The surface this binder covers is a mostly helical patch on an IclR-ED domain-containing protein from an unclassified Rathayibacter. It is rich in arginines, with leucine, proline and alanine side chains alongside them. The binder is a 65-residue helical miniprotein. All structures and binding effects here come from calculation, not experiment.

Target sequence: MVERGGDGEFRVAWVVHGWFRAAGAPLIVARGGPLVAEAARSLRACAFVTVLAGMRSLTLVEELELAGDGLAMIPWLGRAHPIVGSDGGPTMLMDLEPDELAQLFPARHTPRDLTRFLRRMQRVRRDGVLSMQAYDDAGMVSISAPIRDASGAVVAAACLVGMTDDVTARSRELERAAMRLAEAVSAVLR

Starting binder: SEEYTEEEKEKFKKELREEFKEIKNDGLSIEEFVSESLKIIKKDGKNEKKTETLFDIFKEVASEF

Predicted starting complex, target first:
Amino acid sequence: MVERGGDGEFRVAWVVHGWFRAAGAPLIVARGGPLVAEAARSLRACAFVTVLAGMRSLTLVEELELAGDGLAMIPWLGRAHPIVGSDGGPTMLMDLEPDELAQLFPARHTPRDLTRFLRRMQRVRRDGVLSMQAYDDAGMVSISAPIRDASGAVVAAACLVGMTDDVTARSRELERAAMRLAEAVSAVLR
Amino acid sequence: SEEYTEEEKEKFKKELREEFKEIKNDGLSIEEFVSESLKIIKKDGKNEKKTETLFDIFKEVASEF
């Protein structure tokens, strides 16, 4: 999760501090943690909230749960990941127009990366929730739902992650739970 | 370089077919999806020949669905 060594802890704190000053991040950290922890325990799934930070997603709160045969995920708290392919990325960008998306997808991304991202965006626009293969782990599935601030803008995503067999066995339950968690966190921001 | 190789084109087509199958399985509109994708590709169009090739590939693959 964090860098080791002398400035590793400093670098994580600097990144988290800088990004927490934007939007609703401080409230999500302060009041979202208990909501995420309760969801993880009650659902027996890993839960987290991620936000946009430039061209990356940043995990603000996280609770890891070893449900089923569950592998604990590598802790993502305080880490930033490329928005393309990240858990919650398509959900956080679901309301962007093509012109805005073009500014975010530099030419180095393949047509497949673009098409896959857009397909996932359209699914979450339609359904209010998105299931997808978890970032860099074919054995896990992530389920995300949008967190909206008082203006109605999507500012974060609430995410549940678990092993593929577990998630697919109870996908409807976990989708509803992701939407409920997202609404609970959204209420904190209103 | 300035143009996609034939190998790159065939790879793109193969990958795109996989995504369009998922679009269809998801019950999403292929027409709307292609329209959205081409708008993004056009706005990024730093290389005119590569952009035209991507347009051709999207249209070819979409016609299969």

In the starting model, the binder's first helix runs along target P111, T115 and the arginines R112, R116, R119 and R123. Its second helix reaches target P98, L114, L118 and their neighbors. Mutations always refer to the binder.

The first trial is E15Q, in helix 1, and it is predicted to be deleterious. Binder E15 lies against target R112, while the glutamine variant cannot be placed reliably. Removing a negative charge beside an arginine is a plausible cause, but there are no trustworthy new contacts to check.

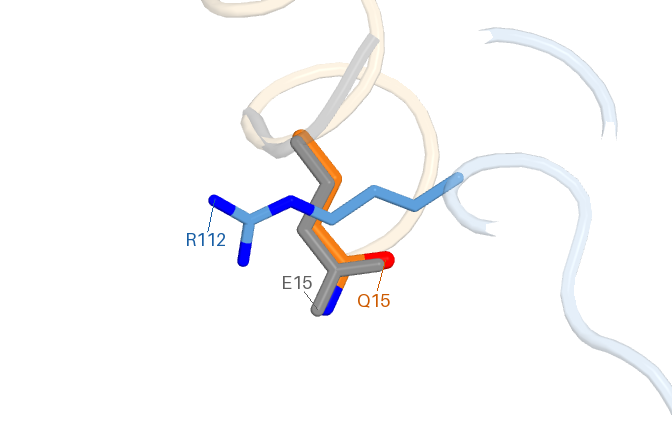
E15Q beside target R112, with the old side chain in gray, the new one in orange and target residues in blue. Here and below, any dashes link polar atoms that lie close in one sampled model; only those that persist from model to model count as bonds in the text.

E36D+K39R changes two residues in helix 2 and is predicted to be neutral. The shorter D36 still touches target P98 but loses the glutamate's hydrogen bond to Q122 and salt bridge to R125. R39 keeps the lysine's contact with target P98 and adds a salt bridge to D99. Gain and loss may cancel, and the starting design stays.

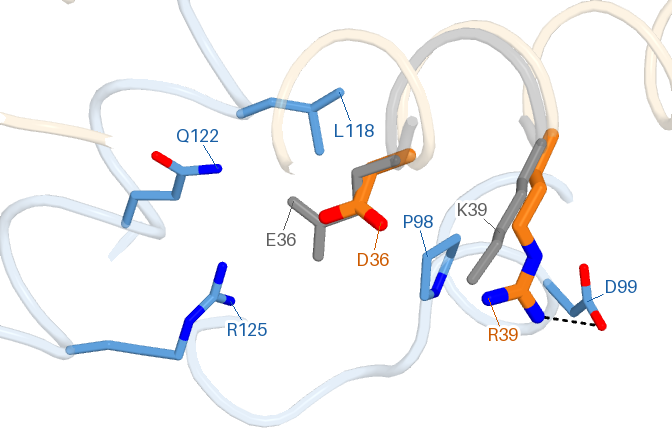
E36D+K39R with target P98, D99, L118, Q122 and R125.

With K39R alone, predicted binding is weaker. K39 rests on target P98, but the arginine variant has no dependable docked position. The salt bridge seen in the double mutant therefore cannot be assumed to form, or to help, on its own.

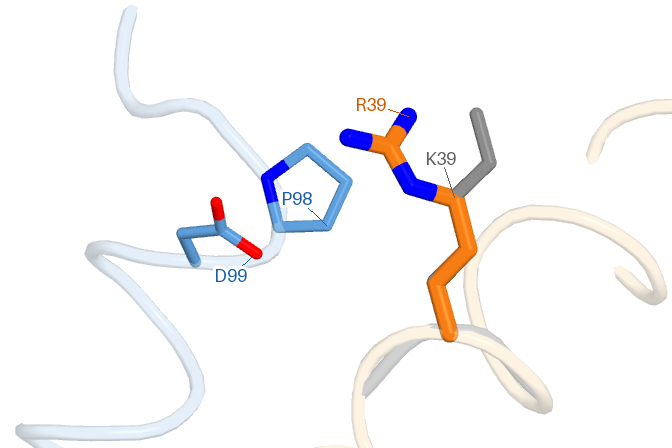
K39R laid onto the earlier design's pose, near target P98 and D99.

L16I, in helix 1, is superior by the score and becomes the best design so far. The leucine sits against target T115, whereas the isoleucine only grazes T115 and P111. Elsewhere, binder E36 loses its bonds to target Q122 and R125, and binder I40 leaves target L114. These contacts do not explain the gain.

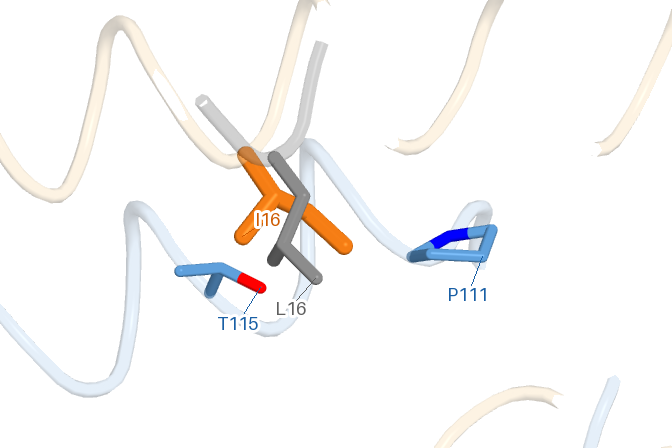
L16I with target P111 and T115.

Next is I41Q, in helix 2, where predicted binding is much weaker. I41 packs against target L114, but glutamine gives that up and merely brushes A102. An amide is a poor partner for leucine, so the likely cost is lost hydrophobic packing.

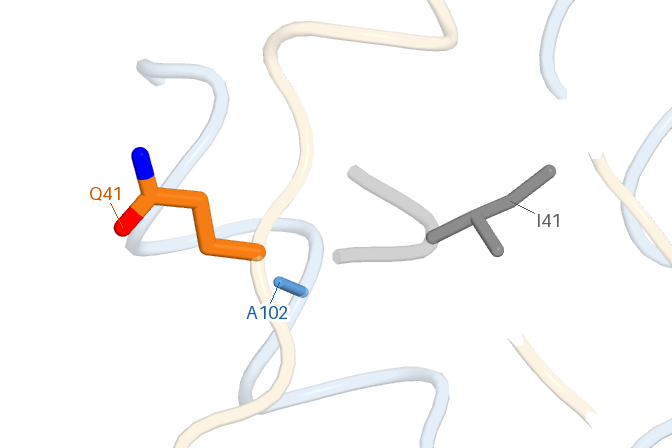
I41Q near target A102, with the old binder laid onto the new pose.

The helix 2 pair I40M+K43M is inferior by the score. M40 keeps the isoleucine's contacts with target P98, L101, A102 and L118 and also reaches F105 and L114. M43 still touches target D99 but cannot form the lysine's salt bridge. Binder E36 regains target R125, while binder E19 and I41 lose their packing on target T115 and L114, respectively. The missing charge pair may outweigh the wider hydrophobic contact, though neither mutation is tested alone.

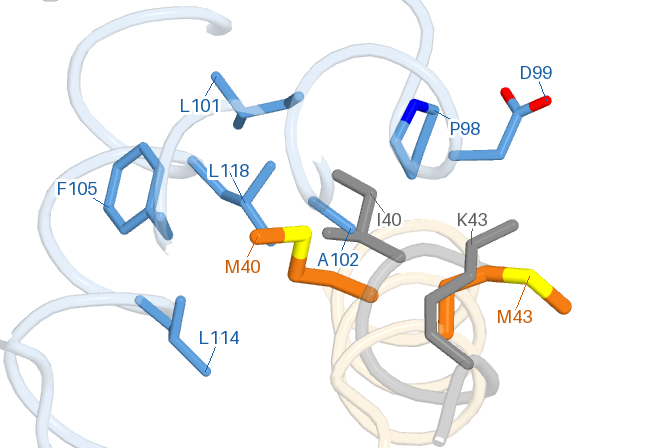
I40M+K43M with target P98, D99, L101, A102, F105, L114 and L118.

L28W, in the loop after helix 1, is predicted to be strongly deleterious. The leucine lies against target Q122 and R126, and tryptophan keeps both and adds R123. However, binder D26 loses its salt bridge to target R119. The large ring may disturb the neighboring charge pairs more than its added surface can repay.

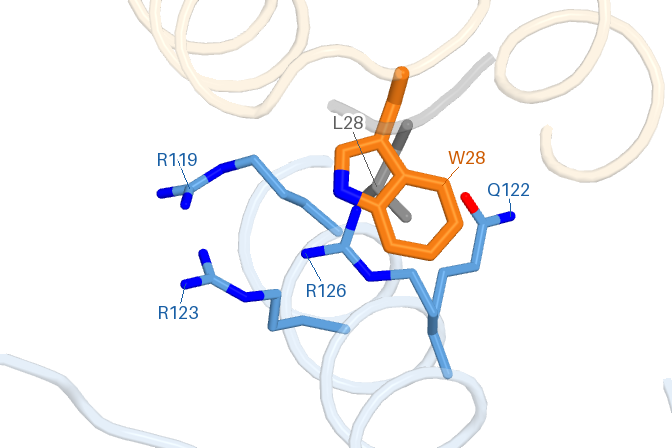
L28W with target R119, Q122, R123 and R126.

I16Q makes predicted binding stronger, and the glutamine is carried forward. Where isoleucine hardly reaches the target, Q16 packs against P111 and hydrogen-bonds to T115. Binder E19 gains contact with target R112, binder E36 recovers its hydrogen bond to target Q122, and binder L28 trades target R126 for R119. Threonine offers a hydroxyl as well as a methyl group, which may be why an amide does better here than either hydrocarbon side chain.

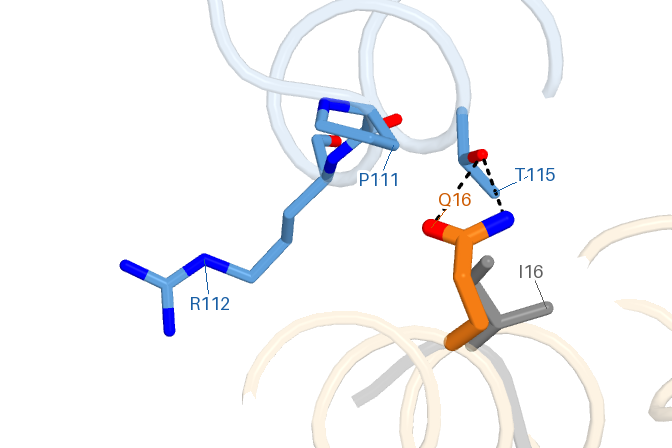
I16Q with target P111, R112 and T115.

Trying E15Q in the Q16 background gives a design that is inferior by the score. This time the model shows glutamine lying against target R112 just as glutamate does. With the contact kept and the shape similar, the loss probably reflects the missing negative charge, which also fits the first trial.

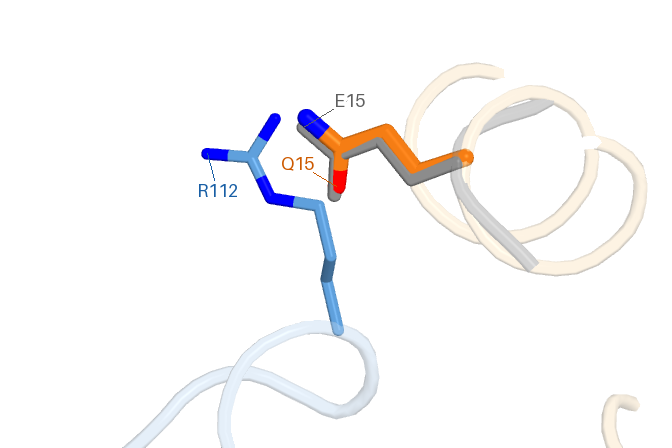
E15Q with target R112.

For F12N+F33V, predicted binding is far weaker. F12 in helix 1 covers target P111, and F33 in helix 2 starts out spanning target T115, L118, R119 and Q122. The variant yields no credible complex. Two large aromatic rings give way to small side chains, which could undermine the interface or the binder's own fold, and the damage cannot be assigned to either one.

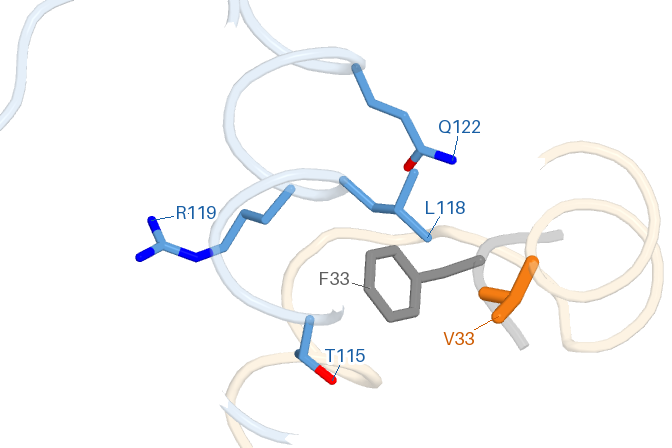
F33V laid onto the earlier design's pose, with target T115, L118, R119 and Q122.

I23V+D26E, toward the end of helix 1, is predicted to be beneficial, and both mutations join the best design so far. V23 touches target R119 as isoleucine did. E26 keeps the aspartate's salt bridges to target R119 and R123 and its backbone hydrogen bond with R126, though it no longer packs against R119.

Around them, binder Q16 shifts its packing from target P111 to T115, and binder L28 and E32 pick up target R126 and Q122, respectively. Binder E19 loses packing on target R112 and T115. A smaller hydrophobic residue beside a longer acid may seat this end of the helix better, but the credit belongs to the pair.

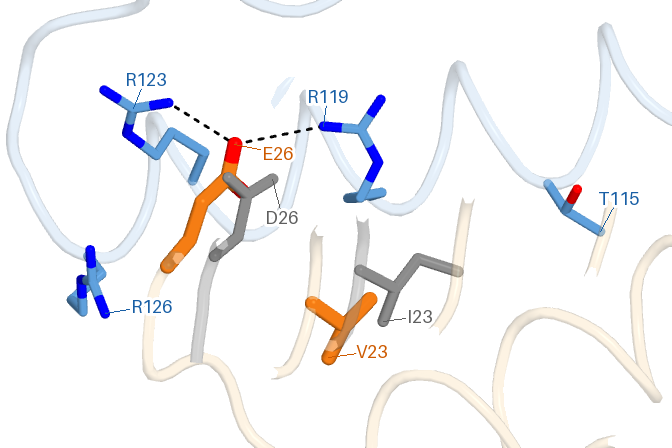
I23V+D26E with target T115, R119, R123 and R126.

E22I+E32I is markedly inferior by the score. E22 in helix 1 lies against target R119, while E32 in helix 2 touches target Q122 and forms a salt bridge to R125. With both replaced by isoleucine, the binder's placement becomes uncertain. Losing two acids opposite so many arginines is a likely reason, though their separate contributions are unknown.

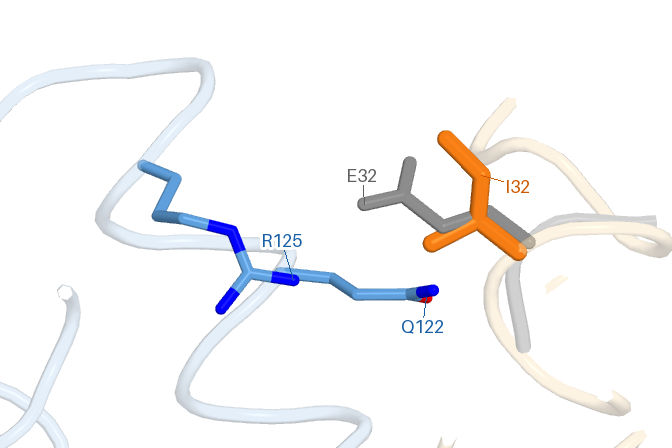
E32I laid onto the earlier design's pose, with target Q122 and R125.

E18D+F58Y alters helices 1 and 3, and predicted binding is weaker. D18 preserves the glutamate's salt bridge to target R112. F58 only skims target T115, and the tyrosine adds a hydrogen bond to it. Binder E19 and E26 gain some packing, but binder E32 loses target Q122 and R125, and binder E36 loses target P98. The new hydrogen bond may come at the expense of how helix 2 sits.

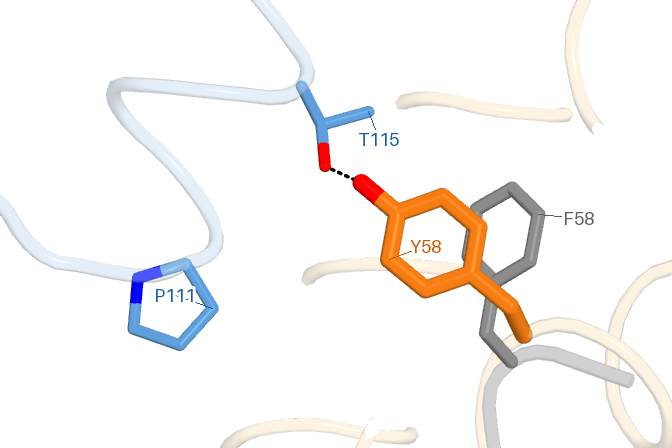
F58Y with target P111 and T115.

On its own, E18D is predicted to be neutral and is not kept. The salt bridge to target R112 fades to a marginal contact, so it seems dispensable, perhaps because binder E15 and E19 are also nearby. This points to F58Y, alone or in combination, as the source of the previous trial's loss.

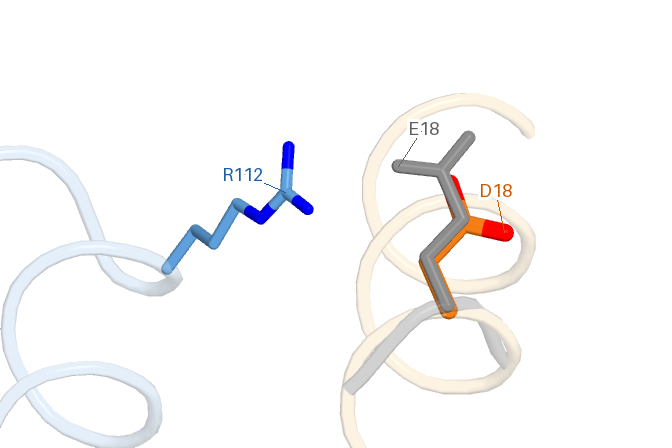
E18D with target R112.

D44I, in helix 2, is predicted to be deleterious. The aspartate hydrogen-bonds to target H109 and packs against both H109 and L114. Isoleucine keeps only L114. Being hydrophobic next to that leucine apparently does not make up for losing the histidine.

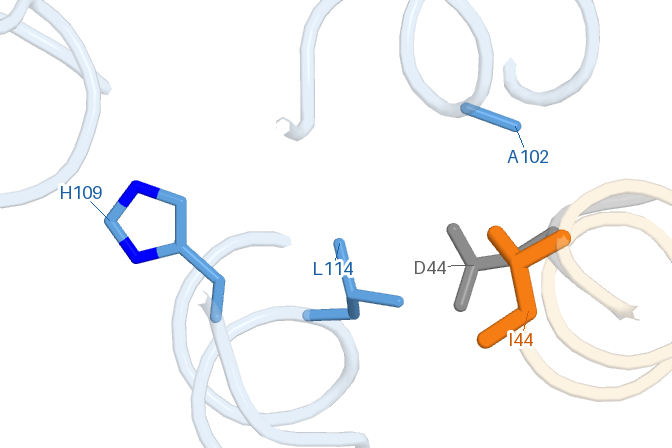
D44I with target A102, H109 and L114.

The best design overall carries L16Q+I23V+D26E, with position 16 reached by way of isoleucine. Its predicted binding is far stronger than the starting design's, and its interface is modelled with confidence.

Final binder: SEEYTEEEKEKFKKEQREEFKEVKNEGLSIEEFVSESLKIIKKDGKNEKKTETLFDIFKEVASEF

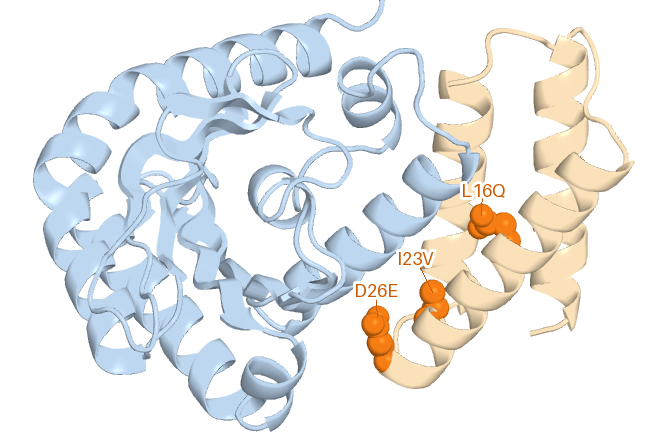
The final complex, with the target in pale blue, the binder in pale orange and the side chains that differ from the start as orange spheres.

For this target, the predictions favor acidic side chains facing the arginines. Binder E15 and E19 meet target R112, binder E19, E22 and E26 surround target R119, and E26 also pairs with R123. Binder E32 and E36 pair with target R125. Position 18 accepts either acid. The preferred polar partners are binder Q16 for target T115 and binder D44 for target H109, with lysine retained at 43 near target D99.

Hydrophobic residues supply the rest: binder F12 on target P111, binder F33 on target T115 and R119, and binder I40 against target L101, A102, L114 and L118. Valine at 23, tested only together with E26, and leucine at 28 suit the region around the loop. Isoleucine is favored over glutamine at 41, even though it makes no direct contact in the final model.

The predictions argue against neutralizing the acids at 15 or 44, or at 22 and 32 together, and against shrinking F12 and F33 together. They also disfavor tryptophan at 28, K39R alone, the methionine pair at 40 and 43, and probably tyrosine at 58. Several of these variants add a contact yet lose predicted binding, so a new contact is best judged alongside whatever it displaces.